The target is a bacterial 5-hydroxyisourate hydrolase.

Target sequence: MSKISTHALDLTRGRPAAGLGVRLLHQGKLLTEITTNADGRSEAPLALDPATGDYQIEFSVGPYYRQLGIDSPFLETVPIAFRVTAGESYHIPLSFTPWAYSTYRGS

Starting minibinder sequence: QPEWEFHFNQLAAALARAGSDEELESLLRAFERLREYFAREVGDDPETRRFFEEEVARVMEVYREVMRRRRQ

Modelled complex:
Amino acid sequence: MSKISTHALDLTRGRPAAGLGVRLLHQGKLLTEITTNADGRSEAPLALDPATGDYQIEFSVGPYYRQLGIDSPFLETVPIAFRVTAGESYHIPLSFTPWAYSTYRGS
Amino acid sequence: QPEWEFHFNQLAAALARAGSDEELESLLRAFERLREYFAREVGDDPETRRFFEEEVARVMEVYREVMRRRRQ
Repeated sequence: MSKISTHALDLTRGRPAAGLGVRLLHQGKLLTEITTNADGRSEAPLALDPATGDYQIEFSVGPYYRQLGIDSPFLETVPIAFRVTAGESYHIPLSFTPWAYSTYRGS
Repeated sequence: QPEWEFHFNQLAAALARAGSDEELESLLRAFERLREYFAREVGDDPETRRFFEEEVARVMEVYREVMRRRRQ
């Protein structure tokens, strides 16, 4: 079974990003919307056996920091657009602060 | 590349770009928390543990290098 998954780390706090809103879109349509758990992950994969095509994960970094009382005037929603080939798994970790983010294709 | 290594690389980059002593100290504390978090994930395999500790030392060297440059 192939999957799309994520793991979000809040670099400002040095902790997994618990309570971060995450949306997965396929061809512009919302497939999945979750809030990360205490470990900065979704409880289930964001998608199972995803079809080939264009996807975007959206991380609600602004609301995340605001609910913690942290000023985040720059990054609001972090979009990561990527292509999927059916049969392959995609793990998309996010490393972020109020001012910057990075990702790569994990394993 | 283990996921913890990716995050350590991002933290090292943030340390290198820090613009104040306050930011540097905050990032160091964040690094210490992430180190503890990922230490639980690394487990007991000696080779993996050694690699993890080497990368911890590398991040600390970045911190020390930045501190040295700011004191000049």

Every structure and binding outcome here is a prediction drawn from a modeled interface, not a measurement.

Step 1. Would you rate the binder changes L11→F + A30→G + Y37→L as positive, negative or null for affinity?

Result: Strongly negative, by prediction. Binder Y37, on helix 2, hydrogen-bonds to target H7 and D39 and lies against target L9 and P16. Leucine cannot make those bonds, which may explain why the variant finds no reliable placement. Binder L11 (helix 1) and A30 (helix 2) only graze the target, but could share the blame. The starting design stays.

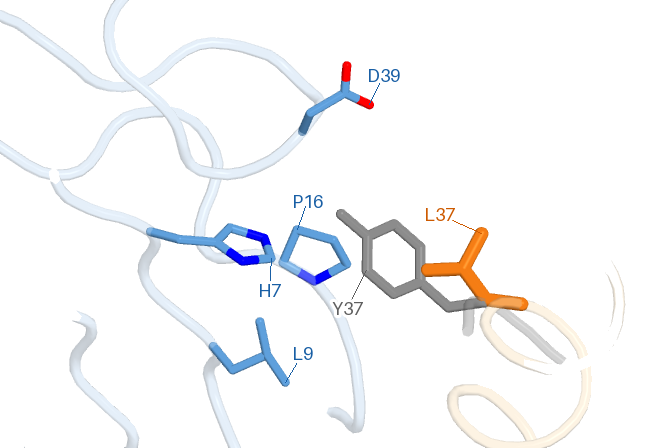
Binder Y37→L near target H7, L9, P16 and D39, with the old side chain gray, the new one orange and target residues blue. The close-ups each come from a single predicted structure, whose polar contacts are dashed; the description keeps to bonds found in a majority of the models.

Step 2. How would you rate L11→M + S26→Y + Y37→Q as a modification to binding?

Result: Very harmful in the model, which cannot settle on a complex. Glutamine can hydrogen-bond but lacks the reach and flat ring of binder Y37. A bulky tyrosine also replaces binder S26, which skims target T12 from helix 2, so the causes cannot be separated.

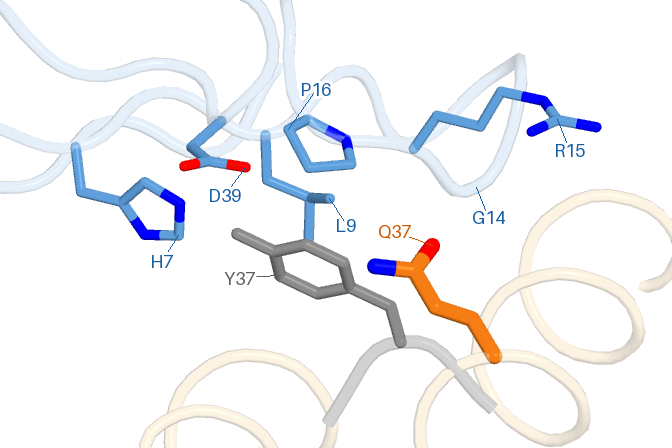
Binder Y37→Q with target H7, L9, P16 and D39.

Step 3. Can F6→L + R33→A + L34→H be regarded as beneficial for engaging the target?

Result: No, it is predicted to be highly detrimental. Binder F6, on helix 1, covers target S95, S102, T103 and Y104. On helix 2, binder R33 hydrogen-bonds to the backbone of target R13, and binder L34 rests on target L9 and G14. No dependable pose remains, perhaps because both helices lose support together.

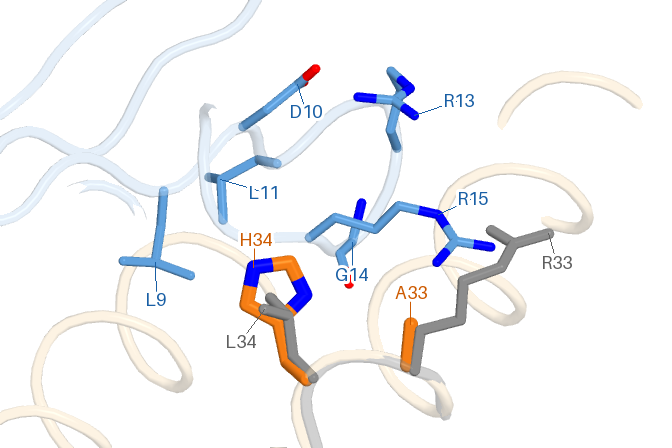
Binder L34→H + R33→A, overlaid on the earlier pose, beside target L9, R13, G14 and R15.

Step 4. What does H7→F + Q10→N + E41→Q do to the strength of the complex?

Result: It greatly strengthens the modeled complex. On helix 1, binder F7 keeps histidine's contacts with target L9 and S95 and adds target L94, plausibly because a nonpolar ring suits these leucines. Binder N10 hydrogen-bonds to target S95 and S102, where glutamine bonded only to S102. Binder Q41, on helix 2, gives up a salt bridge to target R41, while binder E3 gains one. The credit cannot be divided here, and all three changes enter the best design so far.

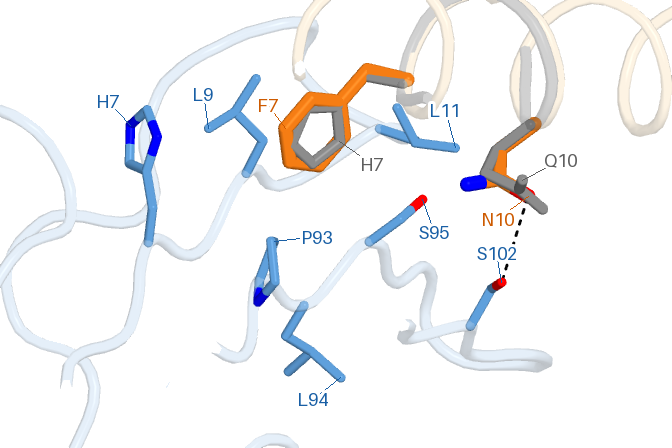
Binder H7→F + Q10→N with target L9, L94, S95 and S102.

Step 5. By your best estimate, does P2→R + E3→R + F7→S strengthen, weaken or preserve binding?

Result: It weakens binding sharply, by this estimate, and leaves the placement uncertain. Binder E3, on helix 1, hydrogen-bonds to target H7 and H91 and pairs with target R41, which arginine would probably repel. Serine removes the ring at binder position 7, and the loop residue P2, which brushes target Y104, also turns positive. Any of these could contribute.

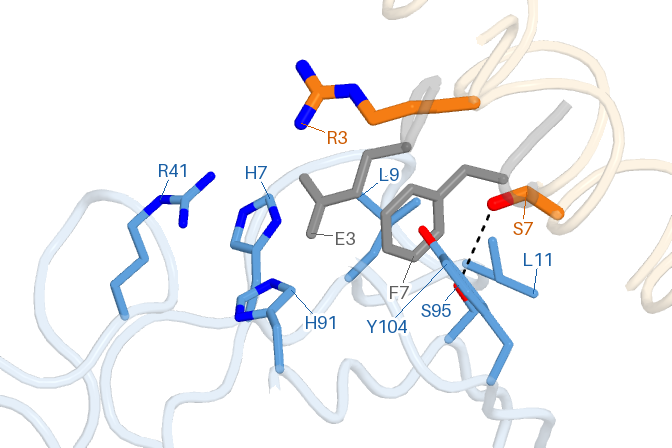
Binder E3→R + F7→S near target H7, L9, R41, H91 and S95.

Step 6. Is A30→H positive, negative or null for affinity?

Result: Strongly negative, the model predicts. Binder A30 lightly touches the target stretch from L11 to G14, and histidine alone is enough to leave no trustworthy pose. Light contact need not mean spare room: helix 2 may pass too close here for a ring.

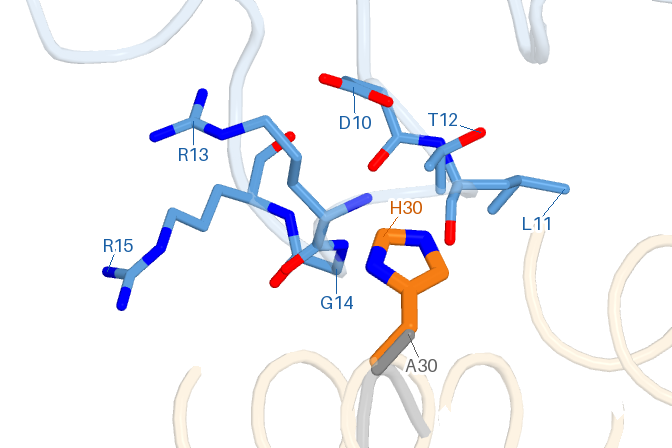
Binder A30→H, overlaid on the earlier pose, beside target L11, T12, R13 and G14.

Step 7. How does F7→V rate as a modification to binding?

Result: Very harmful, as computed. Binder F7 lies against target L9, L94 and S95, whereas valine only grazes target L9 and L11. Binder E3 also loses its links to target R41, H91 and P93. Valine is nonpolar but apparently too short to fill the site and steady helix 1.

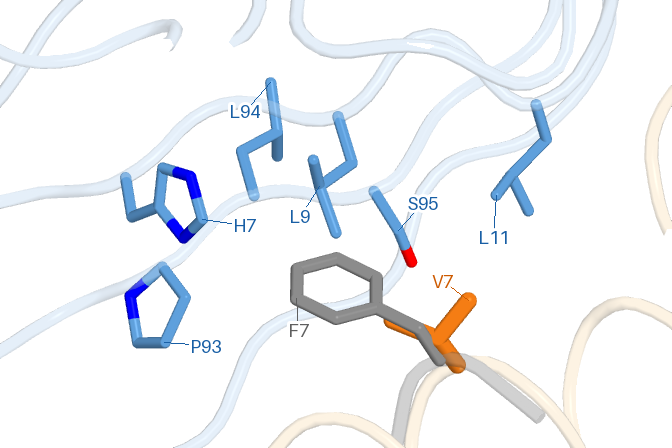
Binder F7→V with target L9, L11, L94 and S95.

Step 8. Can L11→H be regarded as beneficial for engaging the target?

Result: Yes, a clear benefit is predicted. Binder position 11 rests against target L11 both before and after, so its own contact does not explain the gain. Elsewhere, binder A14 meets target L11, binder A30 settles against target R13, and binder Y37 gains a hydrogen bond to the backbone of target D39. Binder E3 loses its salt bridge, and binder L34 its packing against target L9 and G14. The helices may simply sit better overall. H11 joins the best design so far.

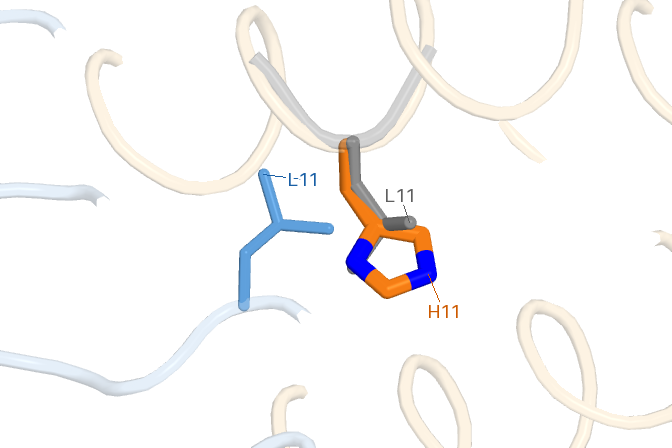
Binder L11→H beside target L11.

Step 9. What does E3→R + R33→Q + Q41→A do to the strength of the complex?

Result: It greatly weakens the predicted complex, leaving no well-defined arrangement. Glutamine removes the like-charge pairing of binder R33 with target R15, but may not reach the backbone of target R13. Arginine is an unlikely substitute for binder E3 at target H7 and H91. Binder Q41 hardly meets target R41, making it the weakest suspect, though no change is isolated.

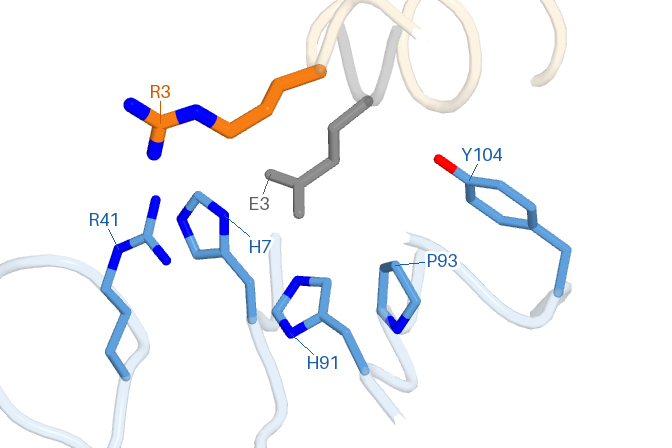
Binder E3→R, overlaid on the earlier pose, near target H7, R41, H91 and P93.

Step 10. Would you estimate that F7→H + N10→Q + Y37→L strengthens, weakens or preserves binding?

Result: It weakens binding severely, by this estimate. Two helix 1 positions revert to their starting residues, giving up binder F7, which by now also touches target P93, and binder N10. Leucine again removes the hydrogen bonds of binder Y37 to target H7 and D39. These combined losses may be why no convincing pose emerges.

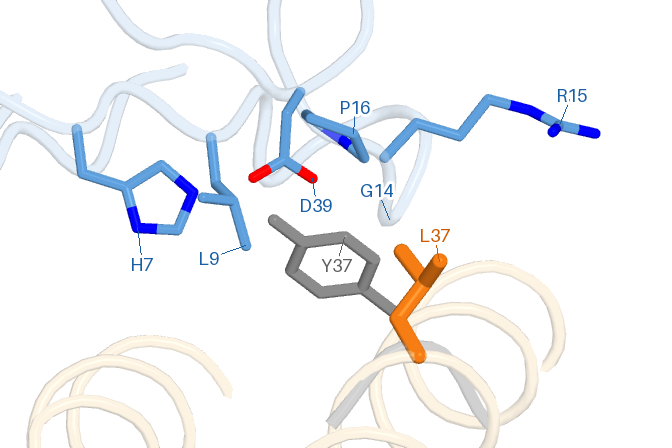
Binder Y37→L, overlaid on the earlier pose, with target H7, L9, P16 and D39.

Step 11. Would you rate F7→Y as positive, negative or null for affinity?

Result: Strongly negative in the prediction. Tyrosine keeps the contacts with target L9, L94 and S95 and adds a hydrogen bond to the backbone of target H7. However, it no longer lies against target P93, and binder A14 leaves target L11. Accommodating the hydroxyl may displace the helix, at a cost the new bond does not repay.

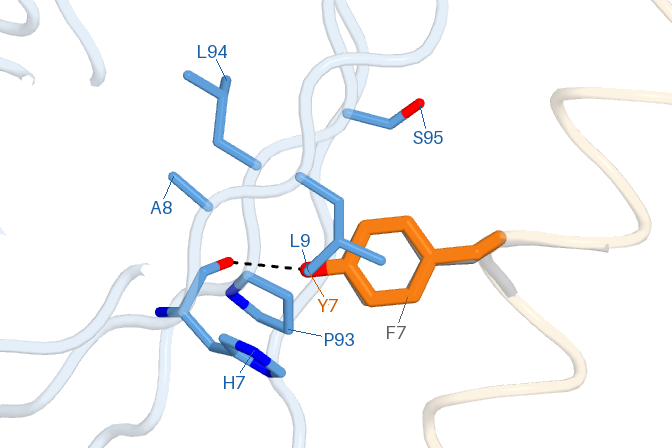
Binder F7→Y with target H7, L9, P93, L94 and S95.

Step 12. How would you rate N10→A as a modification to binding?

Result: Very harmful, according to the model. Binder N10 sits against target S95 and hydrogen-bonds to target S102, while alanine merely brushes them and target L11. Binder A14 also loses target L11, and binder Y37 its bond to the backbone of target D39. The serines seem to need a polar partner that can reach them.

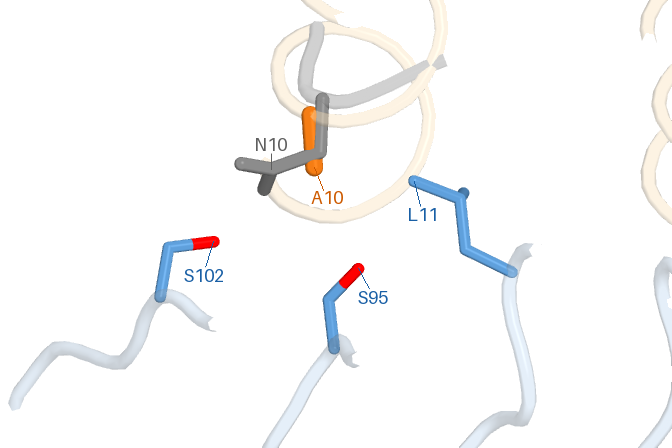
Binder N10→A with target L11, S95 and S102.

Step 13. Can L34→W be regarded as beneficial for engaging the target?

Result: No, a large detriment is expected. Binder L34 makes a backbone-to-backbone hydrogen bond with target G14. Tryptophan instead spreads over target L9, G14, R15 and P16 and bonds to the backbone of target L11. Binder E3, A30 and R33 gain contacts too, but binder F6 and F7 lose target P93, and binder N10 its packing against target S95. The bulky ring may lever helix 1 out of position.

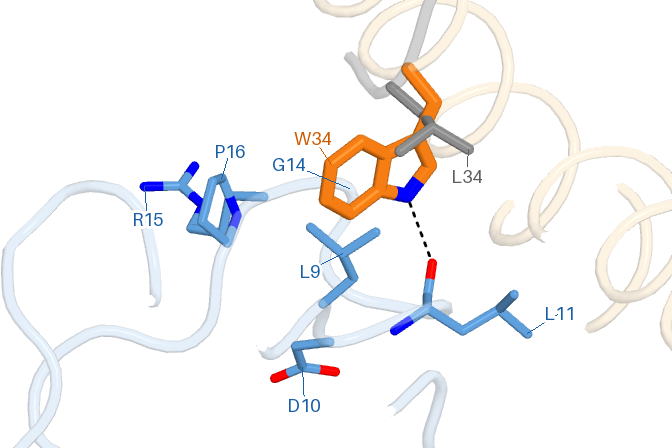
Binder L34→W with target L9, L11, G14, R15 and P16.

Step 14. What does E3→A + R33→G + Y37→F do to the strength of the complex?

Result: It weakens the computed complex greatly, and the binder has no reliable placement. The changes remove the side-chain groups that bond binder E3 to target H7 and H91, binder R33 to target R13, and binder Y37 to target H7 and D39. Glycine may also loosen helix 2, so the missing tyrosine hydroxyl cannot be singled out.

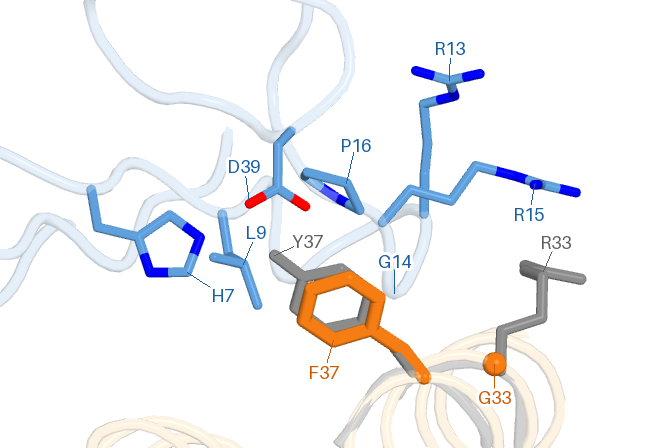
Binder Y37→F + R33→G, overlaid on the earlier pose, near target H7, R13, R15 and D39.

Step 15. By your best estimate, does F7→L strengthen, weaken or preserve binding?

Result: It weakens binding sharply, by this estimate. Binder F7 spans target L9, P93, L94 and S95, and with leucine the model finds no secure pose. Taken with valine and tyrosine, this suggests that the site needs a broad, flat ring without a polar tip.

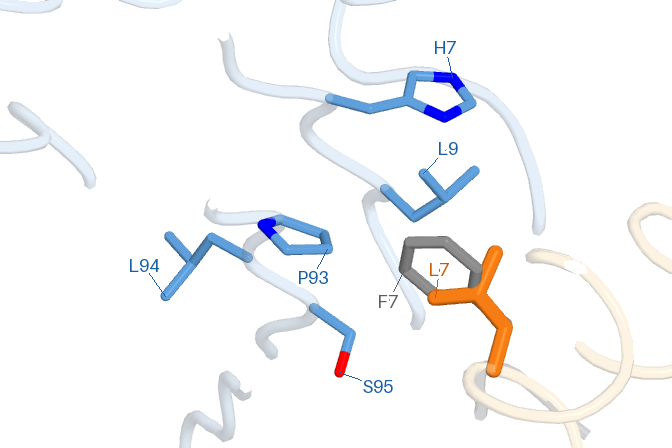
Binder F7→L with target L9, P93, L94 and S95.

Step 16. Is F6→Y + R33→W + Y37→G positive, negative or null for affinity?

Result: Strongly negative, as modeled, with no settled complex. Binder F6 gains a hydroxyl where it meets target P93, S95 and S102 through Y104. Tryptophan puts bulk in place of binder R33 beside target R15, and glycine strips away the whole side chain of binder Y37. That last loss is a plausible cause, but it is not tested alone.

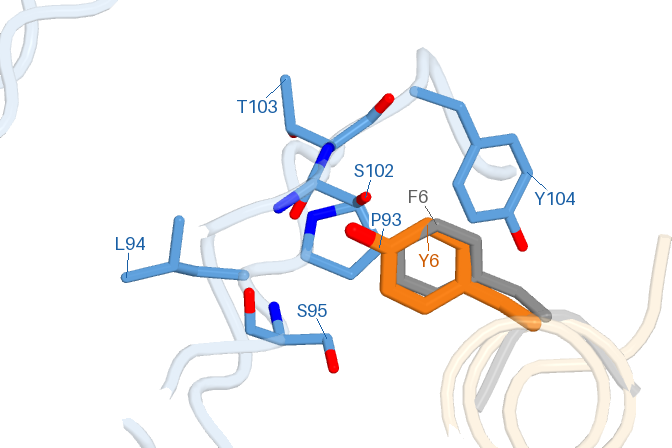
Binder F6→Y, overlaid on the earlier pose, with target P93, S95, S102, T103 and Y104.

The best design overall comes from step 8 and carries H7→F + Q10→N + L11→H + E41→Q. It is predicted to bind far better than the start, with a confidently modeled interface.

Final sequence: QPEWEFFFNNHAAALARAGSDEELESLLRAFERLREYFARQVGDDPETRRFFEEEVARVMEVYREVMRRRRQ

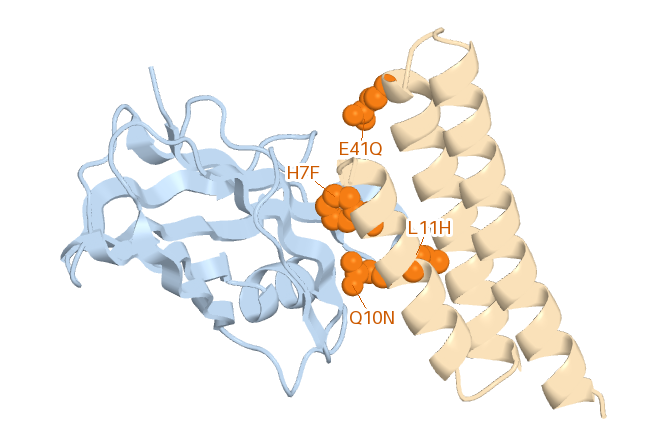
The whole final complex, with the target pale blue, the binder pale orange and side chains that differ from the start as orange spheres.

On binder helix 1, the predictions favor phenylalanine at position 7 against target L9, P93, L94 and S95, asparagine at 10 beside target S95 and S102, and histidine over leucine at 11. On helix 2, they favor small alanine at 30 and leucine over tryptophan at 34.

They also support keeping binder E3 to hydrogen-bond with target H7 and H91, F6 to cover target P93 and S102 through Y104, R33 to reach the backbone of target R13, and Y37 to bond with target H7 and D39. This evidence is weaker, since those positions change only in combinations. Binder F38 touches target L9 but is never varied.

The predictions argue against shrinking or hydroxylating binder F7, removing the amide of binder N10, and placing bulky rings at binder positions 30 or 34. An added contact appears to help only if both helices stay well seated.